# Light- and heavy-chain mutations in an antibody Fv against a cupin domain from Oscillospiraceae

Target, cupin domain from Oscillospiraceae: MPQRMTAEMVAASGVTCNHQEMENGERRFRLLGPDGSGYIRCENPGGPVWENSHLHHTTREFILVQQGPVICAVYRQGKAVLRLLETGDCFCPDPGVPHDLCMGAGAVVHAVKYGSCPAGDWAPSPELDMCVRKLSWEQALQLAEG

Starting antibody, heavy and light variable domains, each numbered sequentially from its own first residue: VH: EVQLVQSGPELKKPGASVKVSCKASGYTFTNDYINWVRQAPGQGLEWMGWIYTGDAYTTYADDFKGRFVFSLDTSVSTAYLQISSLKAEDTAVYYCEREDDSSNWGQGTLVTVSS VL: DIQVTQSPSSLSASVGDRVTITCITSTDLATVLNWYQQKPGKVPKLLISGASTLQPGVPSRFSGSGSGTDFTLTISSLQPEDVATYYCLQNLAMPFTFGQGTKVEIK

A model of the two together, with the target as the first chain:
């Protein structure tokens, strides 16, 4: 039978359990392994909001949309390329590719971080951020569907 | 109240350098963007590039790669534009601008380059 | 680079006239286009963001419309204080590009 984990059992596993309310209103629930791998559930209880544009140098990331809509963005050849993600869709940015998400109202996503996950592997992407942070949901949607 | 206050006008000879300052107040300076815009006399507006105040990462438009250098001093919430090897065609008003919902502009700095 | 072609380059109109300025772009911008007003001897001022969103304190005679590649700034009834040069700006993709400007004068 599956056993409900106590705080002591979580600590003994070597997994860090952390969740945080973000400045942009998202709630993040994190399980981080001692090898740097991890899992994050991101919930957006409010209206549409952009996350922080970033990249990972070696960490691989797999993002599943539990509840859409979500717009993903990648930076490529000097511009943001946007795509609409619906419930059940996945987004898998390669290492070194700047990316971001615009979480629609009520959106929920799950992110798995795997592969080589060294400390300090995260970097901000000012180029992508400057392109997308100004976009409203409606603008981003039009660009994603165009 | 958000304000960008620029240094005063400069009169320079060809080959000299100039450093224009843009001091920000009324908002959190770091993790934001400062654009630089040029306007030659009687001409239109020309985007020169921007600097990210989080880590001083810069982007320059092609025509401004080389002699034009953006920099920061975050301890005094100030952005700088330095122009080296000044040419007569660098004569212009140079604006700093915070790209945000409100689009706040500095008052402009006239740089005049003449022999 | 995204080309932004603004027209006309200048115009003269009478007080009370309807004035229309256009920007045509080489790339679909959705609504990621701003309009600025620069009065003689003054710094530029943002009038309209996102193609159609009027900024606080801007008179209601100003309006913006358009999406994609065709954008229009309209002054429904020109006033003497509207004498200025008007610029559009695409800030979707770097390098950001201004239109060439439209100088508006009173007859």

Every structure and every binding outcome described here was computed, and none was measured.

## Heavy N31D and light F96L

The first design joined two mutations. Heavy N31, in CDR-H1, had no steady contact with the target. Light F96, in CDR-L3, laid its aromatic ring against the target's M130. The mutations gave this second position a smaller, non-aromatic side chain and the first a negative charge.

Computed binding went down, and the starting antibody remained the template. Heavy D31 still touched nothing steadily, while light L96 lost the contact with M130. The smaller leucine probably offered too little surface to cover the methionine, although the pairing leaves a share for N31D unexcluded.

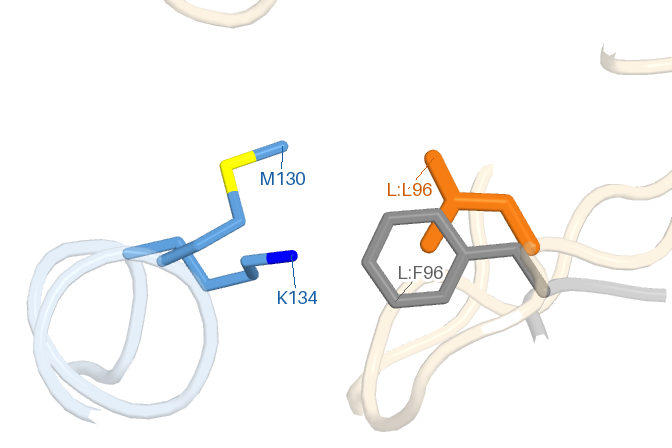
Light F96L beside the target's M130 and K134, with the old side chain in gray, the new one in orange and the target's residues in blue. Dashes in these pictures mark polar contacts in a single prediction; the text goes by what most predictions agree on, which may be fewer bonds.

## Light N91V and light F96L

The next design repeated F96L and added N91V, also in CDR-L3. In the template, light N91 lay against the target's K134 and hydrogen-bonded to it through its own backbone. Valine removed the polar side chain but left a backbone that could, in principle, still make that bond.

This was a much poorer predicted binder, and the template did not change. The model could not place either new residue with confidence, so there were no contacts to compare. The drop was larger than when F96L was paired with heavy N31D, which hints that N91V added harm of its own, but neither mutation was tested alone.

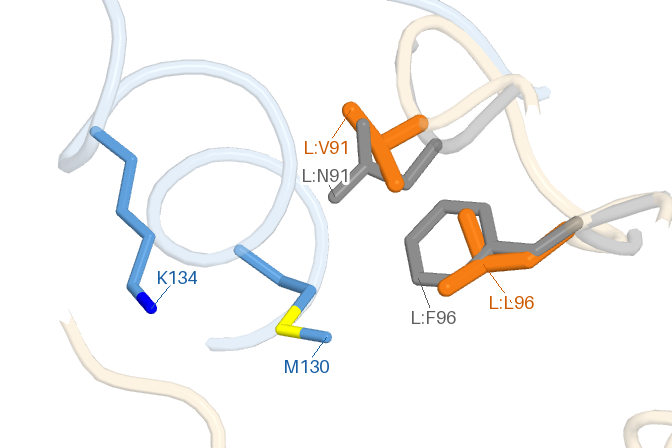
Light F96L and N91V, shown with the target's M130 and K134.

## Light F96W

Here position 96 was changed alone, and in the other direction: F96, still resting on the target's M130, became tryptophan, a larger aromatic residue.

The predicted effect was positive, and F96W was carried forward into the template. Light W96 touched the same residue as before, M130, so the list of contacts by itself does not account for the gain. A likely reason is that the broader ring system covered more of the methionine's nonpolar surface.

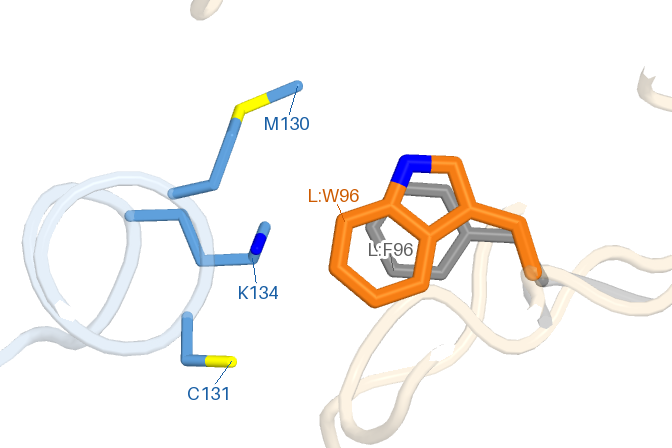
Light F96W, with the target's M130, C131 and K134.

## Light A93W

Light A93, another CDR-L3 residue, made a small contact with the target's K79. The mutation replaced its methyl group with the largest natural side chain.

By the model, this design was more likely to bind, and it became the new template. Light W93 touched K79, A80, C131 and L143, linking the target's strand residues to its helical ones. Nearby in CDR-L1, light T27 gained a hydrogen bond and packing with K79, and light D28 came to rest on L143. There were costs: light T31 lost its backbone hydrogen bond to Q139, light N91 its packing on K134, and light L92 its contact with L143. The gain presumably came from the large nonpolar surface that tryptophan buried.

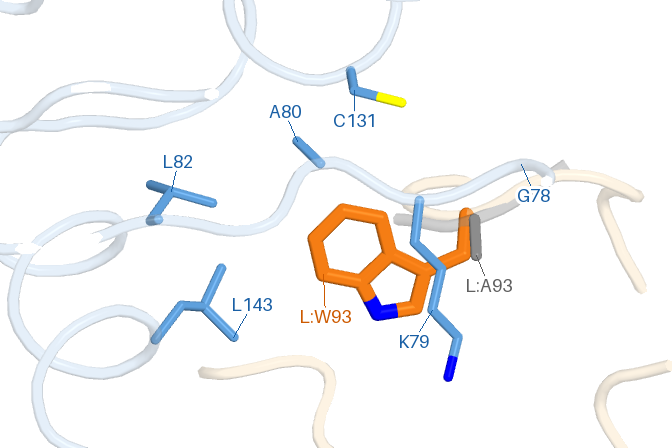
Light A93W among the target's G78, K79, A80, L82, C131 and L143.

## Heavy Y33F and heavy E99G

Two heavy-chain residues changed together. Y33, in CDR-H1, packed against the target's P126, M130 and R133, and its side chain hydrogen-bonded to D129 and to the backbone of P126. E99, in CDR-H3, formed salt bridges with R133 and K134. Phenylalanine kept the ring at 33 without its hydroxyl, and glycine removed the side chain at 99 altogether.

Computed binding fell steeply, and the template stood. Heavy F33 kept only its contact with M130, and heavy G99 had little more than a graze against the same residue. Losing the acid that faced two positively charged residues probably mattered, as may the missing hydroxyl, but this design cannot divide the blame.

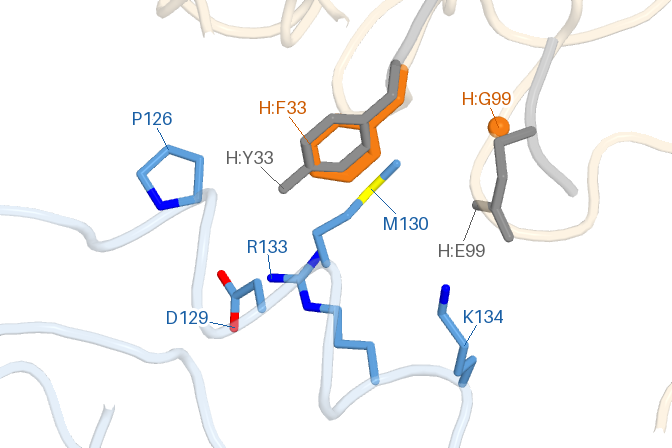
Heavy Y33F and E99G, with the target's P126, D129, M130, R133 and K134.

## Light N91S

Light N91 was then changed by itself. In the current template its one contact was the backbone hydrogen bond to the target's K134. Serine is also polar, but shorter.

The result was a large predicted loss, and the template was kept. Serine's position could not be modelled confidently, so the contacts do not explain the result. Since serine also has a backbone able to form such a bond, the asparagine side chain may have helped in some way that the contacts do not show.

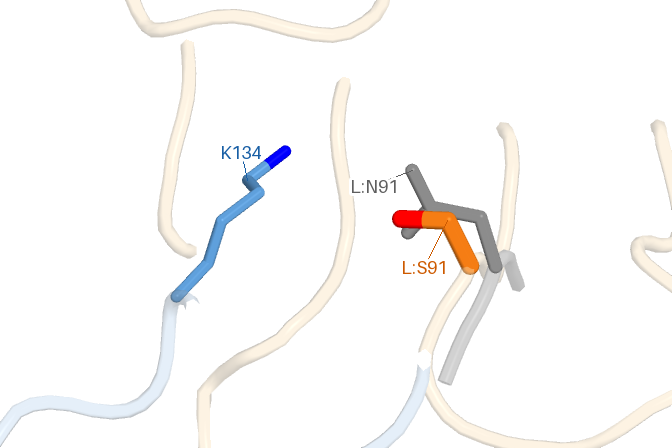
Light N91S, shown with the target's K134.

## Heavy E99Y

This design returned to heavy position 99 with one mutation, exchanging the acid that bridged the target's R133 and K134 for a bulky, uncharged aromatic.

It was far less likely to bind, by the model, and the template stayed as it was. Y99 was hardly idle: it packed on M130, R133 and K134, hydrogen-bonded through its side chain to the backbone of M130, and made a backbone hydrogen bond to K134. On the light chain, however, T27 lost both contacts with K79 and D28 left L143. The new contacts apparently did not make up for the negative charge that had faced two positive ones.

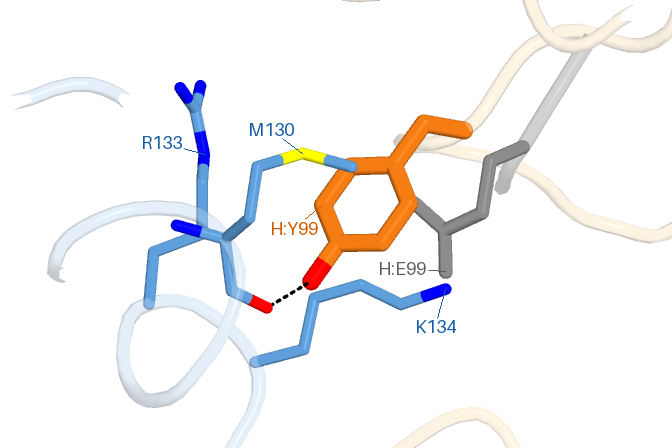
Heavy E99Y, with the target's M130, R133 and K134.

## Light L92Q

Light L92, in the middle of CDR-L3, packed on the target's C131, K134 and L135. Glutamine is similar in size but polar.

The predicted effect was strongly negative, and the mutation was not carried forward. No reliable placement emerged for Q92, so its contacts cannot be described. A polar amide is a plausible mismatch for a site that includes the nonpolar L135.

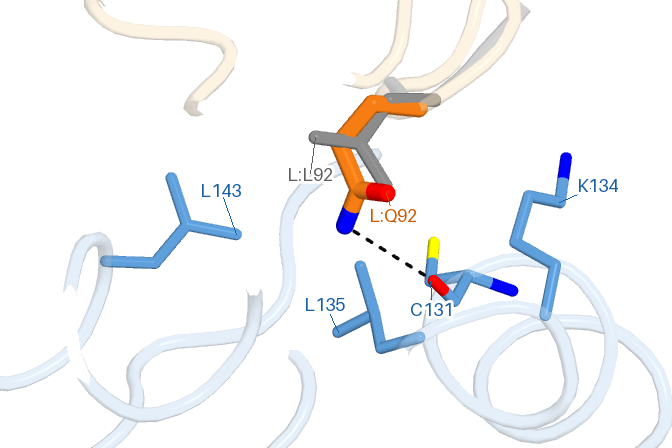
Light L92Q, with the target's C131, K134, L135 and L143.

## Heavy Y57G and light N91D

Heavy Y57, in CDR-H2, packed on the target's P126 and E127 and hydrogen-bonded to E127. Glycine removed that side chain. In the same design, light N91 became aspartate, placing a negative charge near the target's K134.

Computed binding went down by a wide margin, leaving the template unchanged. Light D91 kept the backbone hydrogen bond to K134 and added a salt bridge with it, yet heavy G57 touched nothing steadily. Other heavy-chain contacts went too: D32 with R133, Y33 with D129, and W50 with P126. The lost aromatic surface at 57 is a likely contributor, but the two mutations were not separated.

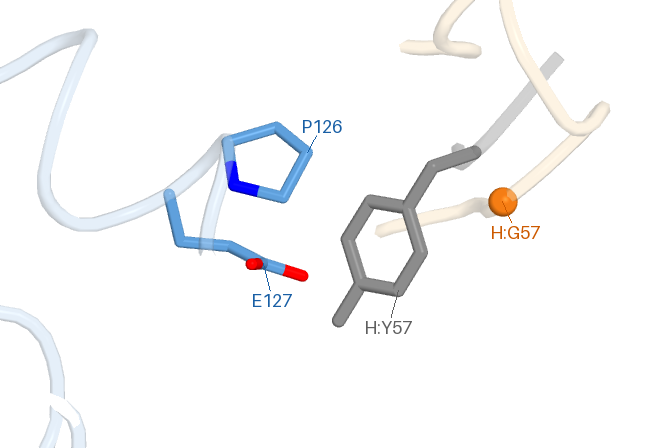
Heavy Y57G, with the target's P126 and E127.

## Light T31L

Light T31, in CDR-L1, hydrogen-bonded to the target's Q139 through its side chain. Leucine is larger and cannot form that bond.

This was a poorer predicted binder, and the template held. L31 packed against Q139 instead. Around it, light T27 lost its packing on K79, while light A30 and S67 lost their contacts with Q142; light W96 gained one with K134. Exchanging a hydrogen bond for nonpolar contact probably suited the polar glutamine less well.

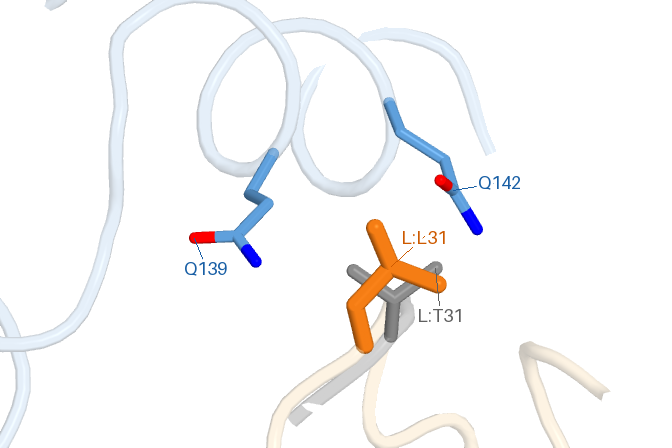
Light T31L, shown with the target's Q139 and Q142.

## Heavy Y52I and heavy E99Y

E99Y appeared again, now beside Y52I in CDR-H2. Heavy Y52 packed on the target's P126, and heavy E99 still bridged R133 and K134.

Again there was a large predicted loss, and neither mutation entered the template. Heavy I52 remained against P126, while Y99 made only a hydrogen bond to K134. Heavy D32 lost its salt bridge with R133, and heavy Y33 its hydrogen bonds to D129 and the P126 backbone. Since E99Y alone had already brought a drop of this kind, the loss of the acid is the likelier cause; the effect of Y52I remains unknown.

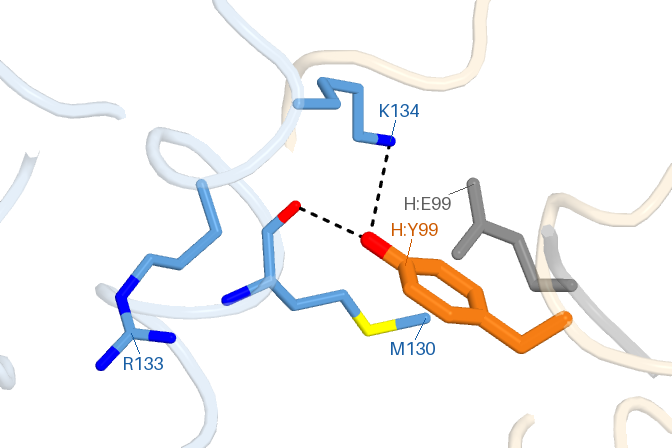
Heavy E99Y, with the target's M130, R133 and K134.

## Heavy Y57F and light M94Y

Heavy Y57 still packed on the target's P126 and E127 and hydrogen-bonded to E127; phenylalanine kept the ring but not the hydroxyl. Light M94, in CDR-L3, packed on G78 and shared a backbone-to-backbone hydrogen bond with it. Tyrosine brought an aromatic ring and a hydroxyl to that position.

The design was a better predicted binder, and both mutations joined the template. Heavy F57 kept its packing but lost the hydrogen bond. Light Y94 preserved the backbone bond to G78, packed on Y75, G78, E127 and C131, and hydrogen-bonded through its side chain to the backbone of E127. Some heavy-chain contacts disappeared, including the D32 salt bridge with R133. The broader reach of Y94 is the more visible source of the gain, though the mutations were made together.

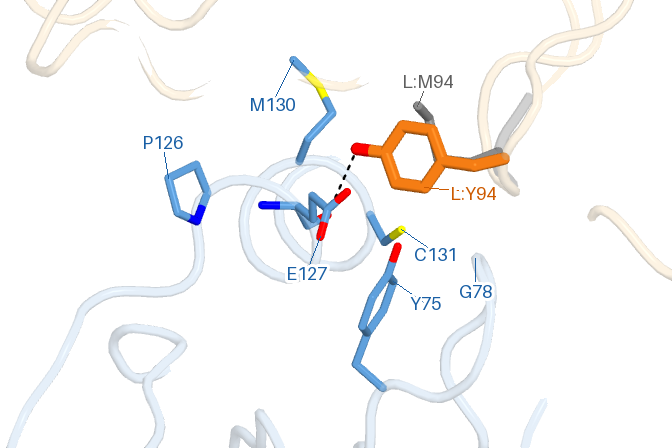
Light M94Y among the target's Y75, G78, P126, E127, M130 and C131.

## Heavy Y33A

Heavy Y33 was next cut back to alanine on its own. In this template it packed on the target's M130 and hydrogen-bonded through its side chain to the backbone of P126.

The model predicted a loss, so the tyrosine stayed in the template. A33 had only a marginal contact with M130. Heavy D32 regained its salt bridge with R133 and heavy W50 its packing on M130, but these did not offset the change. The likely reason is simple: alanine lacks both the ring and the hydroxyl.

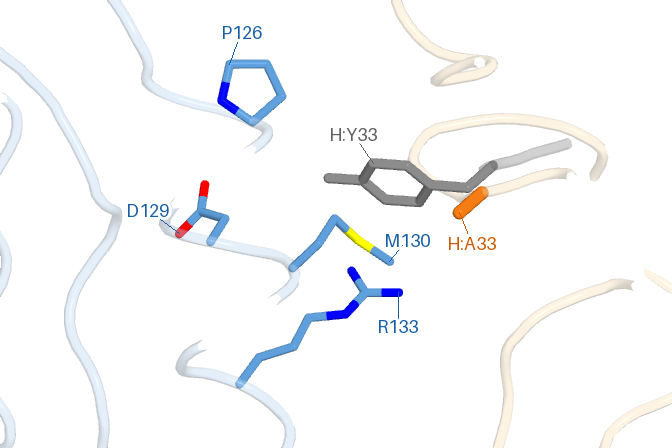
Heavy Y33A, with the target's P126, D129, M130 and R133.

## Heavy D55S and light L29I

These two mutations lay at the margins of the interface. Heavy D55, in CDR-H2, had no steady contact with the target, and light L29, in CDR-L1, only brushed L143.

Computed binding went up, and both mutations were carried forward. Yet S55 made just a faint contact with P126, I29 had none that was steady, and light S67 lost its hydrogen bond to Q142. The contacts do not explain this gain, nor can it be assigned to either mutation.

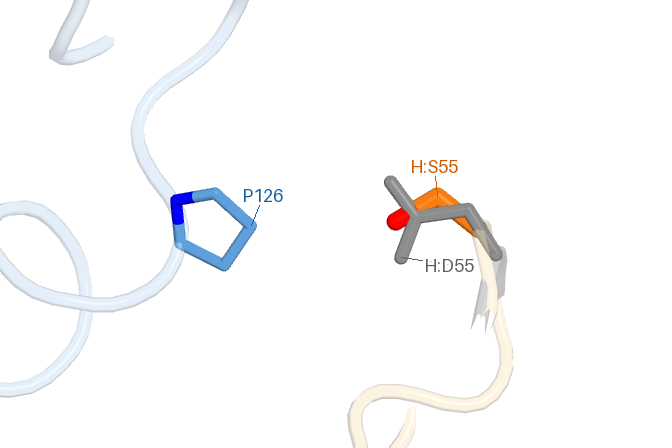
Heavy D55S, shown with the target's P126.

## Light D28R and light Y94R

Two light-chain positions received arginine. D28 packed on the target's L143. Y94 held the broad set of contacts with Y75, G78, E127 and C131, including its hydrogen bonds to the backbones of G78 and E127.

By the model, this design was much less likely to bind, and the template was retained. R28 had no steady contact, and R94 kept only a hydrogen bond to Y75. Heavy E99 also lost its salt bridge with K134, although heavy D32 regained one with R133. Arginine probably could not replace the aromatic packing at 94, but the share due to D28R is unresolved.

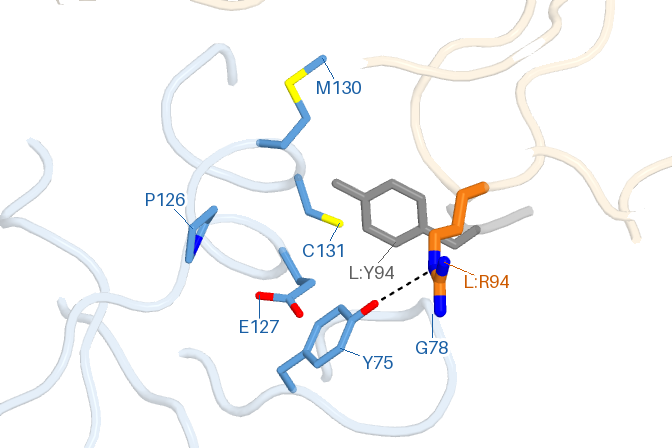
Light Y94R among the target's Y75, G78, P126, E127, M130 and C131.

## Heavy A56G and light W96M

Heavy A56, in CDR-H2, had no steady target contact. Light W96 packed on the target's M130, and methionine offered a flexible, non-aromatic alternative.

The outcome was a large predicted loss, and neither mutation was adopted. M96 still touched M130, and G56 touched nothing steadily. Elsewhere, heavy Y33 lost its packing on P126, heavy T59 its hydrogen bond to E127, and light D28 its contact with L143. The loss of a wide aromatic surface at 96 is a reasonable inference, with A56G as an unseparated partner.

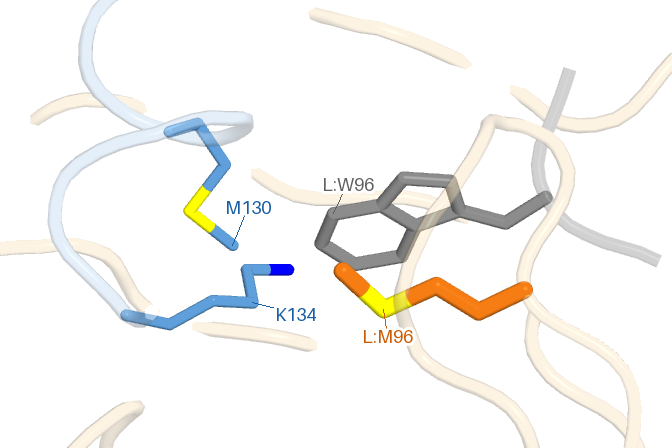
Light W96M, shown with the target's M130 and K134.

## The final design

The best design was therefore the template formed by heavy D55S/Y57F and light L29I/A93W/M94Y/F96W, with a large predicted gain over the starting antibody: VH: EVQLVQSGPELKKPGASVKVSCKASGYTFTNDYINWVRQAPGQGLEWMGWIYTGSAFTTYADDFKGRFVFSLDTSVSTAYLQISSLKAEDTAVYYCEREDDSSNWGQGTLVTVSS VL: DIQVTQSPSSLSASVGDRVTITCITSTDIATVLNWYQQKPGKVPKLLISGASTLQPGVPSRFSGSGSGTDFTLTISSLQPEDVATYYCLQNLWYPWTFGQGTKVEIK

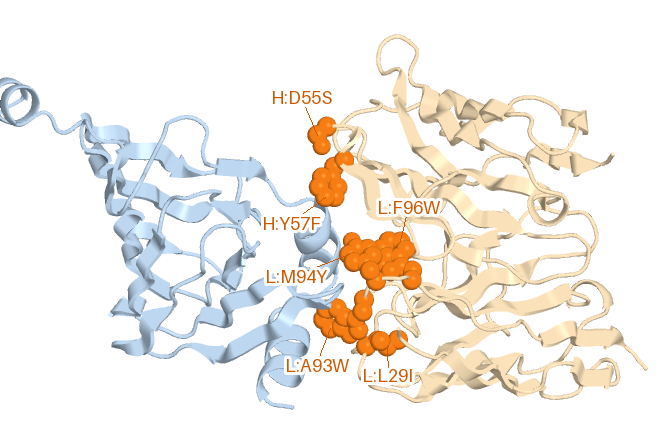
The whole final complex, with the target in pale blue, the binder in pale orange and the side chains that differ from the start as orange spheres.

## What this target wants from a binder

The predictions favored a light-chain CDR-L3 rich in aromatic residues, set against the target's M130 and C131 and the neighboring strand residues Y75, K79 and A80. At light 96, tryptophan did better than phenylalanine, whereas leucine and methionine appeared only in designs that lost, each time with a partner mutation. Tryptophan was also favored over alanine at 93. Tyrosine at 94 came with a gain and arginine with a large loss, though both were paired with other changes.

Between these and CDR-L1, light 92 favored nonpolar leucine over polar glutamine. Light 91 favored asparagine: serine alone brought a large predicted loss, and valine and aspartate fared badly in pairs, for reasons the contacts leave open. Light 31 favored threonine, which could hydrogen-bond to Q139, over leucine.

On the heavy chain, position 99 called for an acid facing the target's K134 and, in some models, R133. Tyrosine there failed by the model even alone, despite its many contacts. Position 33 favored tyrosine over alanine. An aromatic residue at 57, against P126 and E127, fits the results, but neither phenylalanine nor glycine was tested alone there.

The main things to avoid, on these predictions, are trimming the aromatic residues, removing the acid at heavy 99 and putting a polar side chain at light 92. A longer list of contacts was not a dependable sign of better predicted binding, and the gain that came with heavy D55S and light L29I remains unexplained.